# Designing an antibody Fv against obscurin-like protein 1

The target is obscurin-like protein 1: MGDNKPGGIIAAAKNRLQVVRGLEDVEVPECESCTFEVTLNLAYIEGVWTRDGMQLKSKPNCRISMHGKKHSLILNRVALGDAGQFSFQANGIQTAGRLSVRGKVTQ

The starting binder, with VH and VL each numbered sequentially: VH: DVQLQESGPSLVKPSQTLSLTCSVTGDSFSRNDWSWIRKFPGNRLEYMGYVYSSDDTDYNPSLKSRISITRDTSKNQYYLDLNSVTTEDTATYYCANMAKYYWGQGTLVTVSA VL: DIVLTQSPATLSVTPGNSVSLSCRASQSVSNFLHWYQQKSHESPRLLIKYASTLESGIPSRFSGSGSGTDFTLSINSVETEDFGMYFCQQLSTTVLTFGGGTKLEIK

Backbone model:
């Protein structure tokens, strides 16, 4: 029994959500800003940001936004406690990057 | 209380350029993308495209040779230019934000000789 | 382009009764499907995101179901303010497309 229909199978696969540009590890000096950016192949797909597995919500010093295919998380005035594994997840896709924070010299 | 308000001519002649303005209040203009959507007679909706910046636009391929969506951040306005219109371009035109689901009230544009 | 076919084109109902509106996609859109309501002389209003997630502020008598190619919007106990047009919209491809609409009208 023949089961090979390349055109139909290929067409269905091309509509899958994919990460075009994912998160990368970054190091940022304390008190400076940090931007994480994710680009998907589809526009306006909502996702969830986490740090060390805990969901993040948008607030004045941690702004989460989406425009077109791009998702951004901006930390203003990064603190040592902001360090961790950041991730973005949406409908079966995930990308992750670690934030390391370089501290100031102690007195 | 975000508001999107369309403005422009209600009548355009065939072969001319249809030009519309959307004025935006109540949200950060520069941190959002802004879209145009049109509704034809008979209630068919068509997504036309968006603008975020001069290097970050995306257009419906069916319109790509005729459409331009631009913005002026100093005025909190973005624009639709649709070239070489025909009577098939008669529609109600909406400005919209498809990430936050804001829609203007729509403006009817009739293309007629 | 993905074609969304809505049925029926018009649905007449007595207030208090329940209805279901159909949206069928020409190819799989996974759960990347939204439902909108548009009343006369108003702009569209989002009801349901991602096939089944009720938008904040939308009455619980609205619900959505389905995935892939067959989707349903259900309205339990239709109220007079529910009459108007209903559209489905997919975001599974780079070109967003809408269904042709179902008009819900008083019987």

All structures and outcomes here are computed predictions, with no laboratory measurement behind them.

## The VL loops

**Problem 1.** VL T93 grazes target N15 and L42, and VL T94 grazes target N41, L42 and K69. Should VL T93S with T94E bind worse than the starting design, our reference?

**Solution.** No, it is predicted to bind better and becomes the reference. VL E94 forms a salt bridge with target K69, and VL S92 gains a hydrogen bond to the target N15 backbone. Charge pairing plausibly helps, but neither mutation is tested alone.

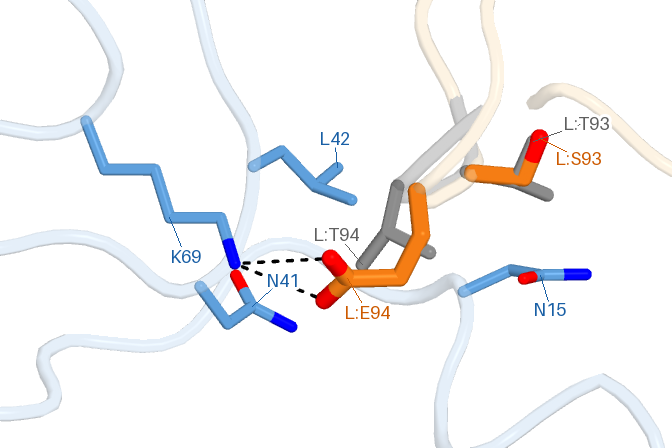
VL T93S and T94E near target N15, N41, L42 and K69, with old side chains gray, new ones orange and target residues blue. Only one of the repeated predictions is pictured each time, with dashes for its possible hydrogen bonds; the text counts only contacts that most of the models share.

**Problem 2.** VL F32 rests against target L17, L42, I45 and N91, and VL L96 against target Y44. Is the binder worse after VL F32M and L96E?

**Solution.** Yes, predicted binding is far worse. VL M32 keeps only target I45 and N91, while VL E96 loses target Y44 and merely brushes A43. Placing a charge where leucine met an aromatic ring may be costly.

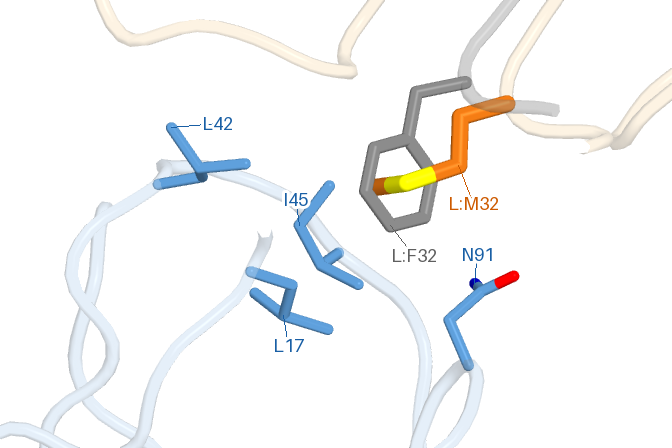
VL F32M with target L17, L42, I45 and N91.

**Problem 3.** VL Y50 lies against target E46 and hydrogen-bonds to the backbone of target Y44 and E46. Does VL Y50R weaken or strengthen binding?

**Solution.** It weakens predicted binding. Arginine makes a salt bridge with target E46 but gives up the backbone bonds, suggesting that tyrosine's fit matters more than a complementary charge.

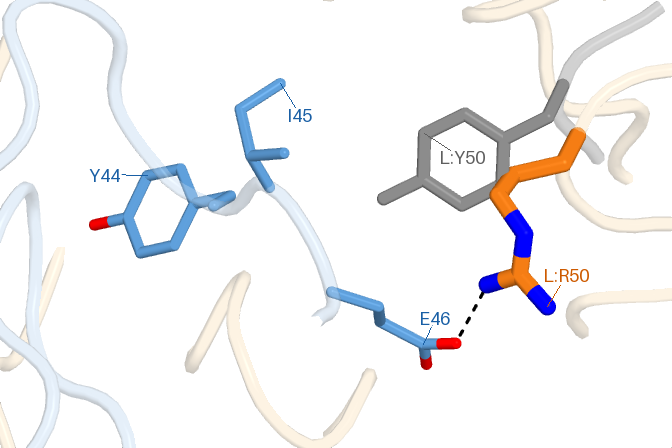
VL Y50R with target Y44, I45 and E46.

## Both sides of the VH–VL cleft

**Problem 4.** VH Y50 covers target G68, and VL N31 hydrogen-bonds to target N91. With VH Y50I and VL N31L, would binding get stronger?

**Solution.** No, it is expected to weaken greatly, and the complex cannot be modelled reliably. Isoleucine lacks a flat ring to lay over glycine, and leucine's side chain cannot hydrogen-bond; either could matter.

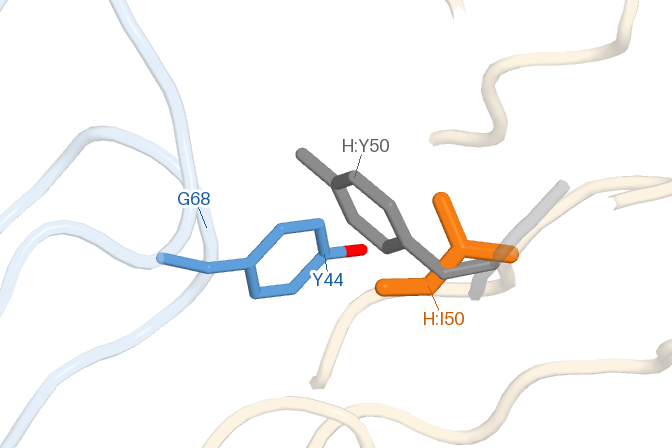
VH Y50I with target Y44 and G68.

**Problem 5.** VH D33 nestles against target Y44 and H67, hydrogen-bonding to Y44 and the G68 backbone. VL Y50 holds the target backbone at Y44 and E46. Should VH D33Y with VL Y50N bind worse than the reference?

**Solution.** Yes, far worse by prediction, with no trustworthy placement of the binder. A bulky tyrosine may crowd the aspartate's site, and asparagine may be too short to reach the target backbone.

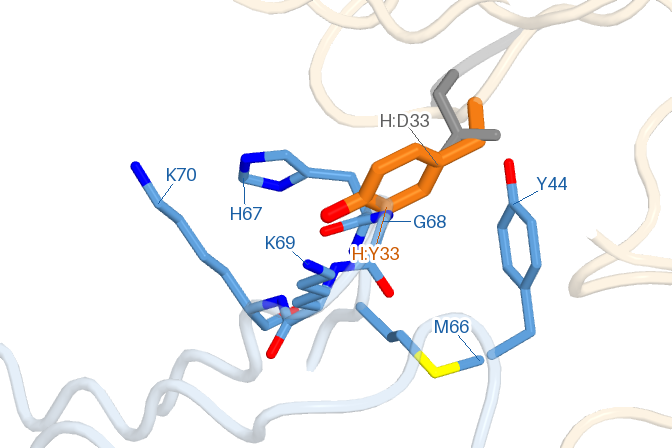
VH D33Y, laid onto the earlier design's pose, with target Y44, H67 and G68.

## CDR-L1 and CDR-L3

**Problem 6.** VL F32 spans target L17, L42, I45 and N91. Is the binder worse after VL F32L?

**Solution.** No, predicted binding is about the same, and the reference stays. Leucine keeps target I45 and N91, just as methionine does in round 2, which points to VL L96E as the likelier cause of that loss.

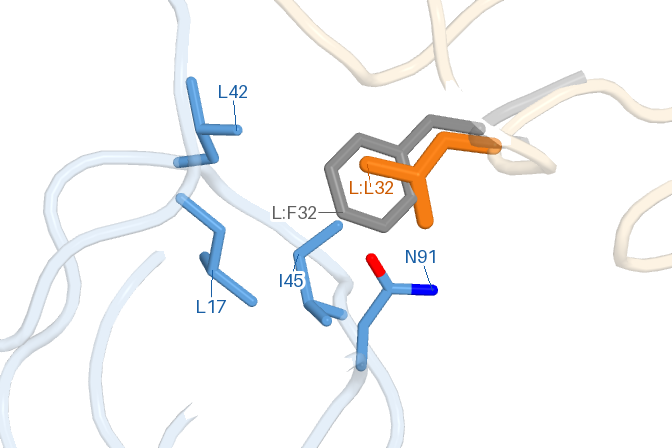
VL F32L with target L17, L42, I45 and N91.

**Problem 7.** VL S93 only skims target N15 and L42. Does VL S93L weaken or strengthen binding?

**Solution.** It weakens modelled binding. Leucine adds no contact, while VL Q27 loses its hydrogen bond to target N15, and VL Y50 and L91 lose contacts with target Y44. The extra bulk may shift the neighboring loops.

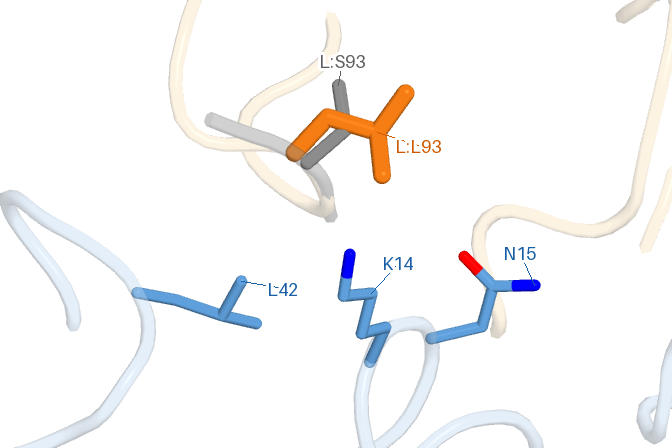
VL S93L with target K14, N15 and L42.

## CDR-H1 and CDR-H2

**Problem 8.** VH D33 engages target Y44, H67 and G68, and VH Y50 also meets G68. With VH D33E and Y50Q, would binding get stronger?

**Solution.** No, predicted binding falls sharply, and no dependable structure emerges. The charge is preserved, so the longer acid, the missing ring or both may be responsible.

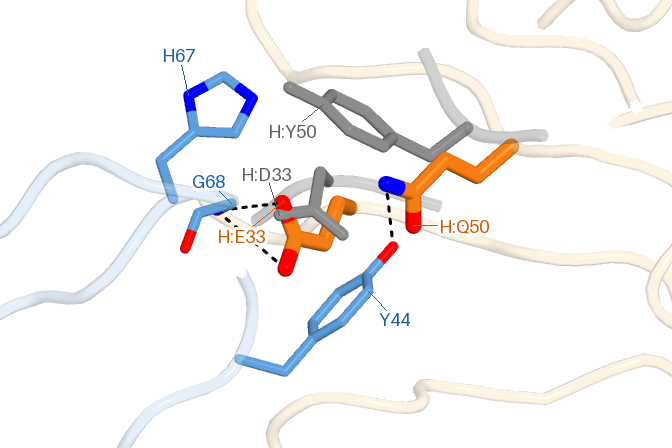
VH D33E and Y50Q with target Y44, H67 and G68.

## The VL rim

**Problem 9.** VL S52, in CDR-L2, has no consistent contact with the target. Should VL S52K bind worse than the reference?

**Solution.** No, it is predicted to bind about equally, and the reference stays. Lysine finds no lasting partner either, which probably explains the tolerance.

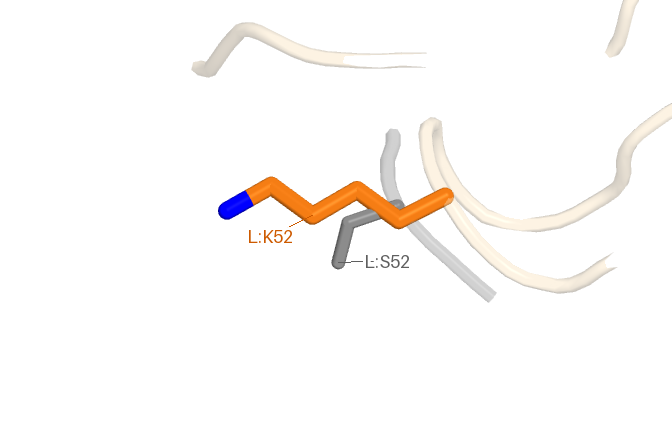
VL S52K, with no target residue near enough to draw.

**Problem 10.** VL S92, in CDR-L3, hydrogen-bonds to the target N15 backbone. Is the binder worse after VL S92G?

**Solution.** No, computed binding improves, and this becomes the reference. Glycine gives up that bond and only brushes target N15 and L42. The contacts do not explain the gain, though freer backbone geometry might.

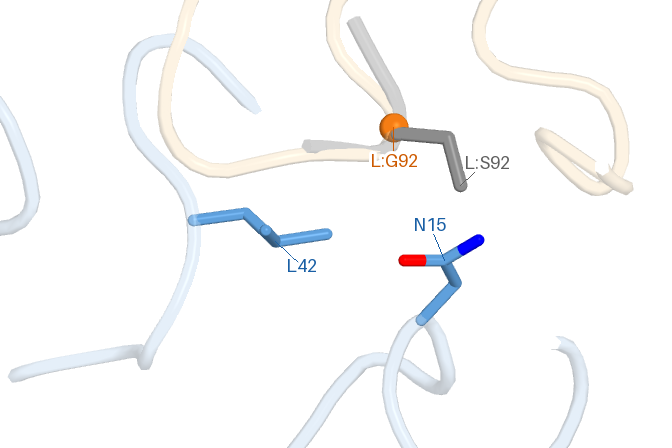
VL S92G with target N15 and L42.

## Around the target loop from L42 to E46

**Problem 11.** VH Y50 covers target G68. VL Y50 lies against target I45 and E46 and bonds to the Y44 and E46 backbone. Does VH Y50T with VL Y50E weaken or strengthen binding?

**Solution.** The pair weakens predicted binding. VH T50 only grazes target Y44, and VH D33 loses its hold on target Y44 and G68. VL E50 keeps the backbone bond to target E46 but brings like charges together. Either mutation could contribute.

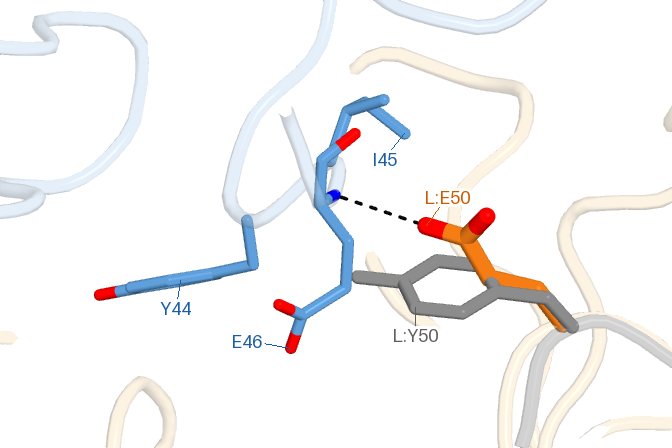
VL Y50E with target Y44, I45 and E46.

**Problem 12.** VL F32 still contacts target L17, L42, I45 and N91. With VL S92G now in place, would VL F32L strengthen binding?

**Solution.** No, predicted binding again stays about level, and the reference keeps phenylalanine. Leucine retains target I45 and N91, so reaching L17 and L42 appears dispensable.

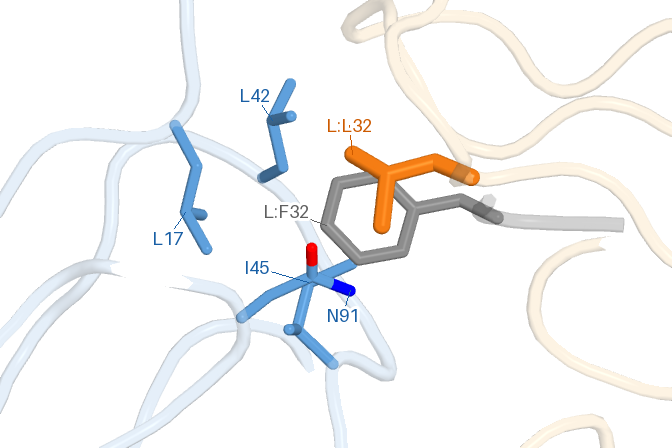
VL F32L beside target L17, L42, I45 and N91.

**Problem 13.** VH D33 contacts target H67 and hydrogen-bonds to target Y44 and G68. In this reference, VL E94 only skims target N41, L42 and K69. Should VH D33P with VL E94D bind worse?

**Solution.** Yes, it is expected to bind worse. Proline touches target Y44 and H67 without aspartate's hydrogen bonds, while VL D94 forms a salt bridge with target K69. The lost bonds seem the likelier cause, although VH S35 and Y47 gain bonds to target Y44.

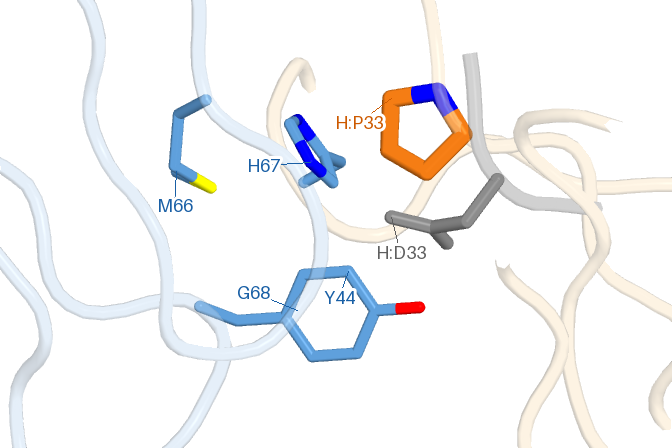
VH D33P with target Y44, M66, H67 and G68.

## CDR-H3 and the surrounding loops

**Problem 14.** VH M98 leans on target Y44. Is the binder worse after VH M98L?

**Solution.** No, modelled binding is about the same, and the reference stays. Leucine meets the same ring, apparently supplying a comparable nonpolar surface.

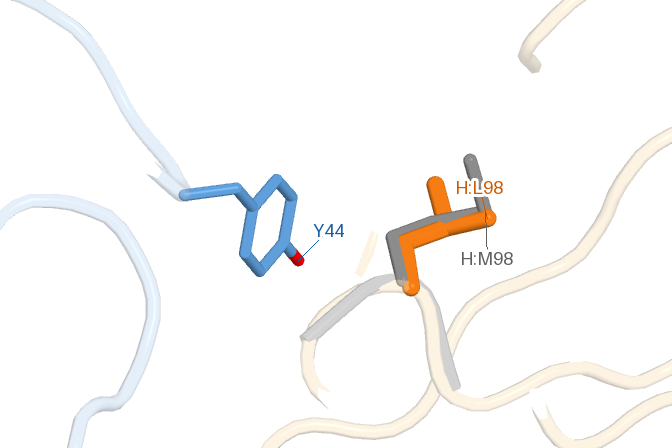
VH M98L with target Y44.

**Problem 15.** VH Y52 rests on target H67, and VH A99 on target Y44. Does VH Y52F with A99V weaken or strengthen binding?

**Solution.** The pair strengthens predicted binding and becomes the reference. VH F52 keeps target H67, VH D56 regains a hydrogen bond to it, and VH V99 reaches target M66 as well as Y44. Valine may fill spare room, but its effect is not isolated.

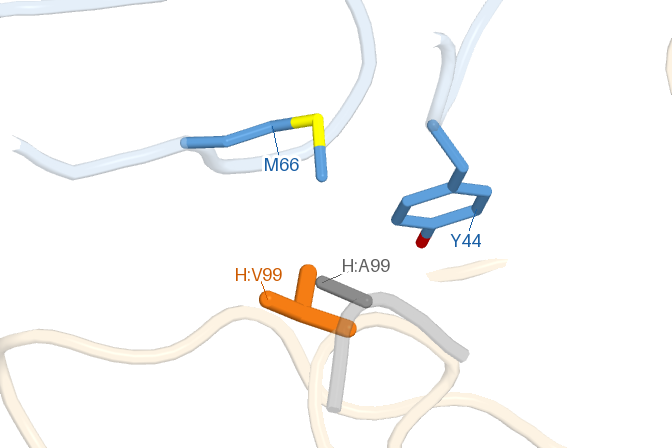
VH A99V with target Y44 and M66.

**Problem 16.** VH F52 contacts target H67, and VL E94 again has its salt bridge with target K69. With VH F52L and VL E94Y, would binding get stronger?

**Solution.** No, predicted binding holds about steady, and the reference stays. Leucine still meets target H67, while tyrosine settles against target K14, N41 and L42. That packing may offset the lost salt bridge.

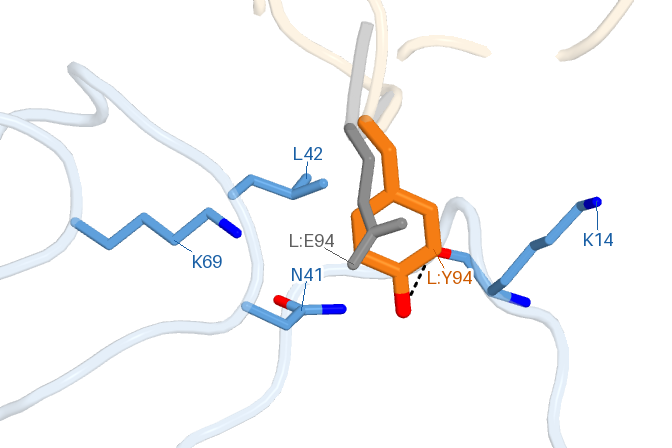
VL E94Y with target K14, N41, L42 and K69.

**Problem 17.** VH M98 and V99 both touch target Y44, and the valine also reaches target M66. Should VH M98V with V99W bind worse than the reference?

**Solution.** Yes, far worse by prediction, and the binding geometry becomes uncertain. Tryptophan probably overfills the space, though the shorter, branched valine at VH 98 may also fit poorly.

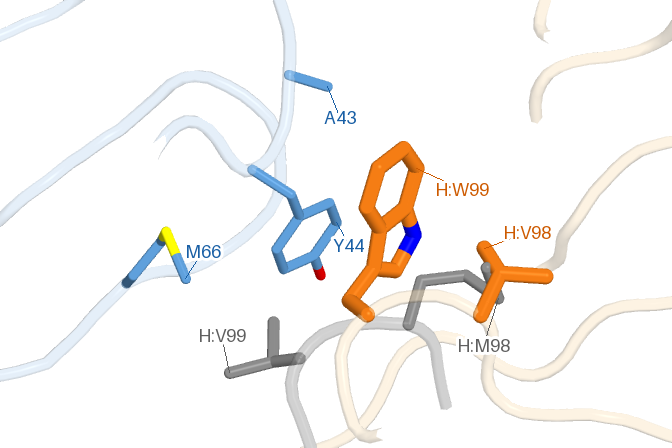
VH M98V and V99W with target A43, Y44 and M66.

## What this target wants

The best design comes from round 15 and is predicted to bind far better than the start, with a confidently modelled interface. It carries VH Y52F and A99V, plus VL S92G, T93S and T94E.

Its sequence: VH: DVQLQESGPSLVKPSQTLSLTCSVTGDSFSRNDWSWIRKFPGNRLEYMGYVFSSDDTDYNPSLKSRISITRDTSKNQYYLDLNSVTTEDTATYYCANMVKYYWGQGTLVTVSA VL: DIVLTQSPATLSVTPGNSVSLSCRASQSVSNFLHWYQQKSHESPRLLIKYASTLESGIPSRFSGSGSGTDFTLSINSVETEDFGMYFCQQLGSEVLTFGGGTKLEIK

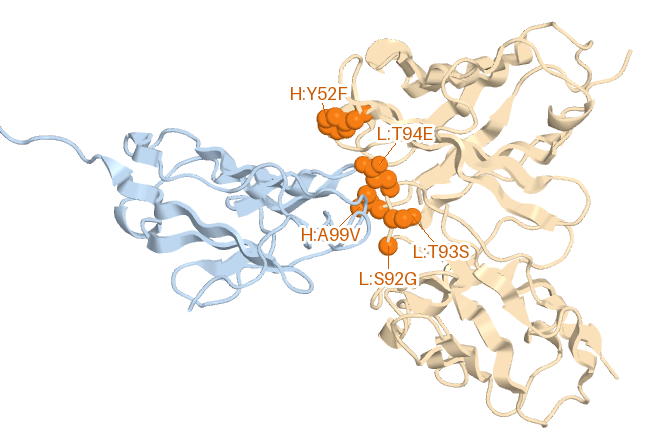
The final complex, with the target pale blue, the binder pale orange and mutated side chains as orange spheres.

The predictions favor surrounding target Y44 with moderately sized nonpolar side chains: methionine or leucine at VH 98, valine at VH 99, and leucines at VL 91 and 96. They also favor keeping VH D33 and VL Y50 for hydrogen bonding and VH Y50 over target G68, although of these three only VL Y50 is mutated alone.

Small residues suit VL 92 and 93. Phenylalanine or leucine serves at VL 32 and apparently at VH 52, while VL 94 seems to accept either an acid facing target K69 or a tyrosine packing nearby.

The predictions discourage bulk at VL 93 and trading the backbone bonds of VL Y50 for a salt bridge. Paired mutations also suggest avoiding an acid at VL 96 and a very large side chain at VH 99.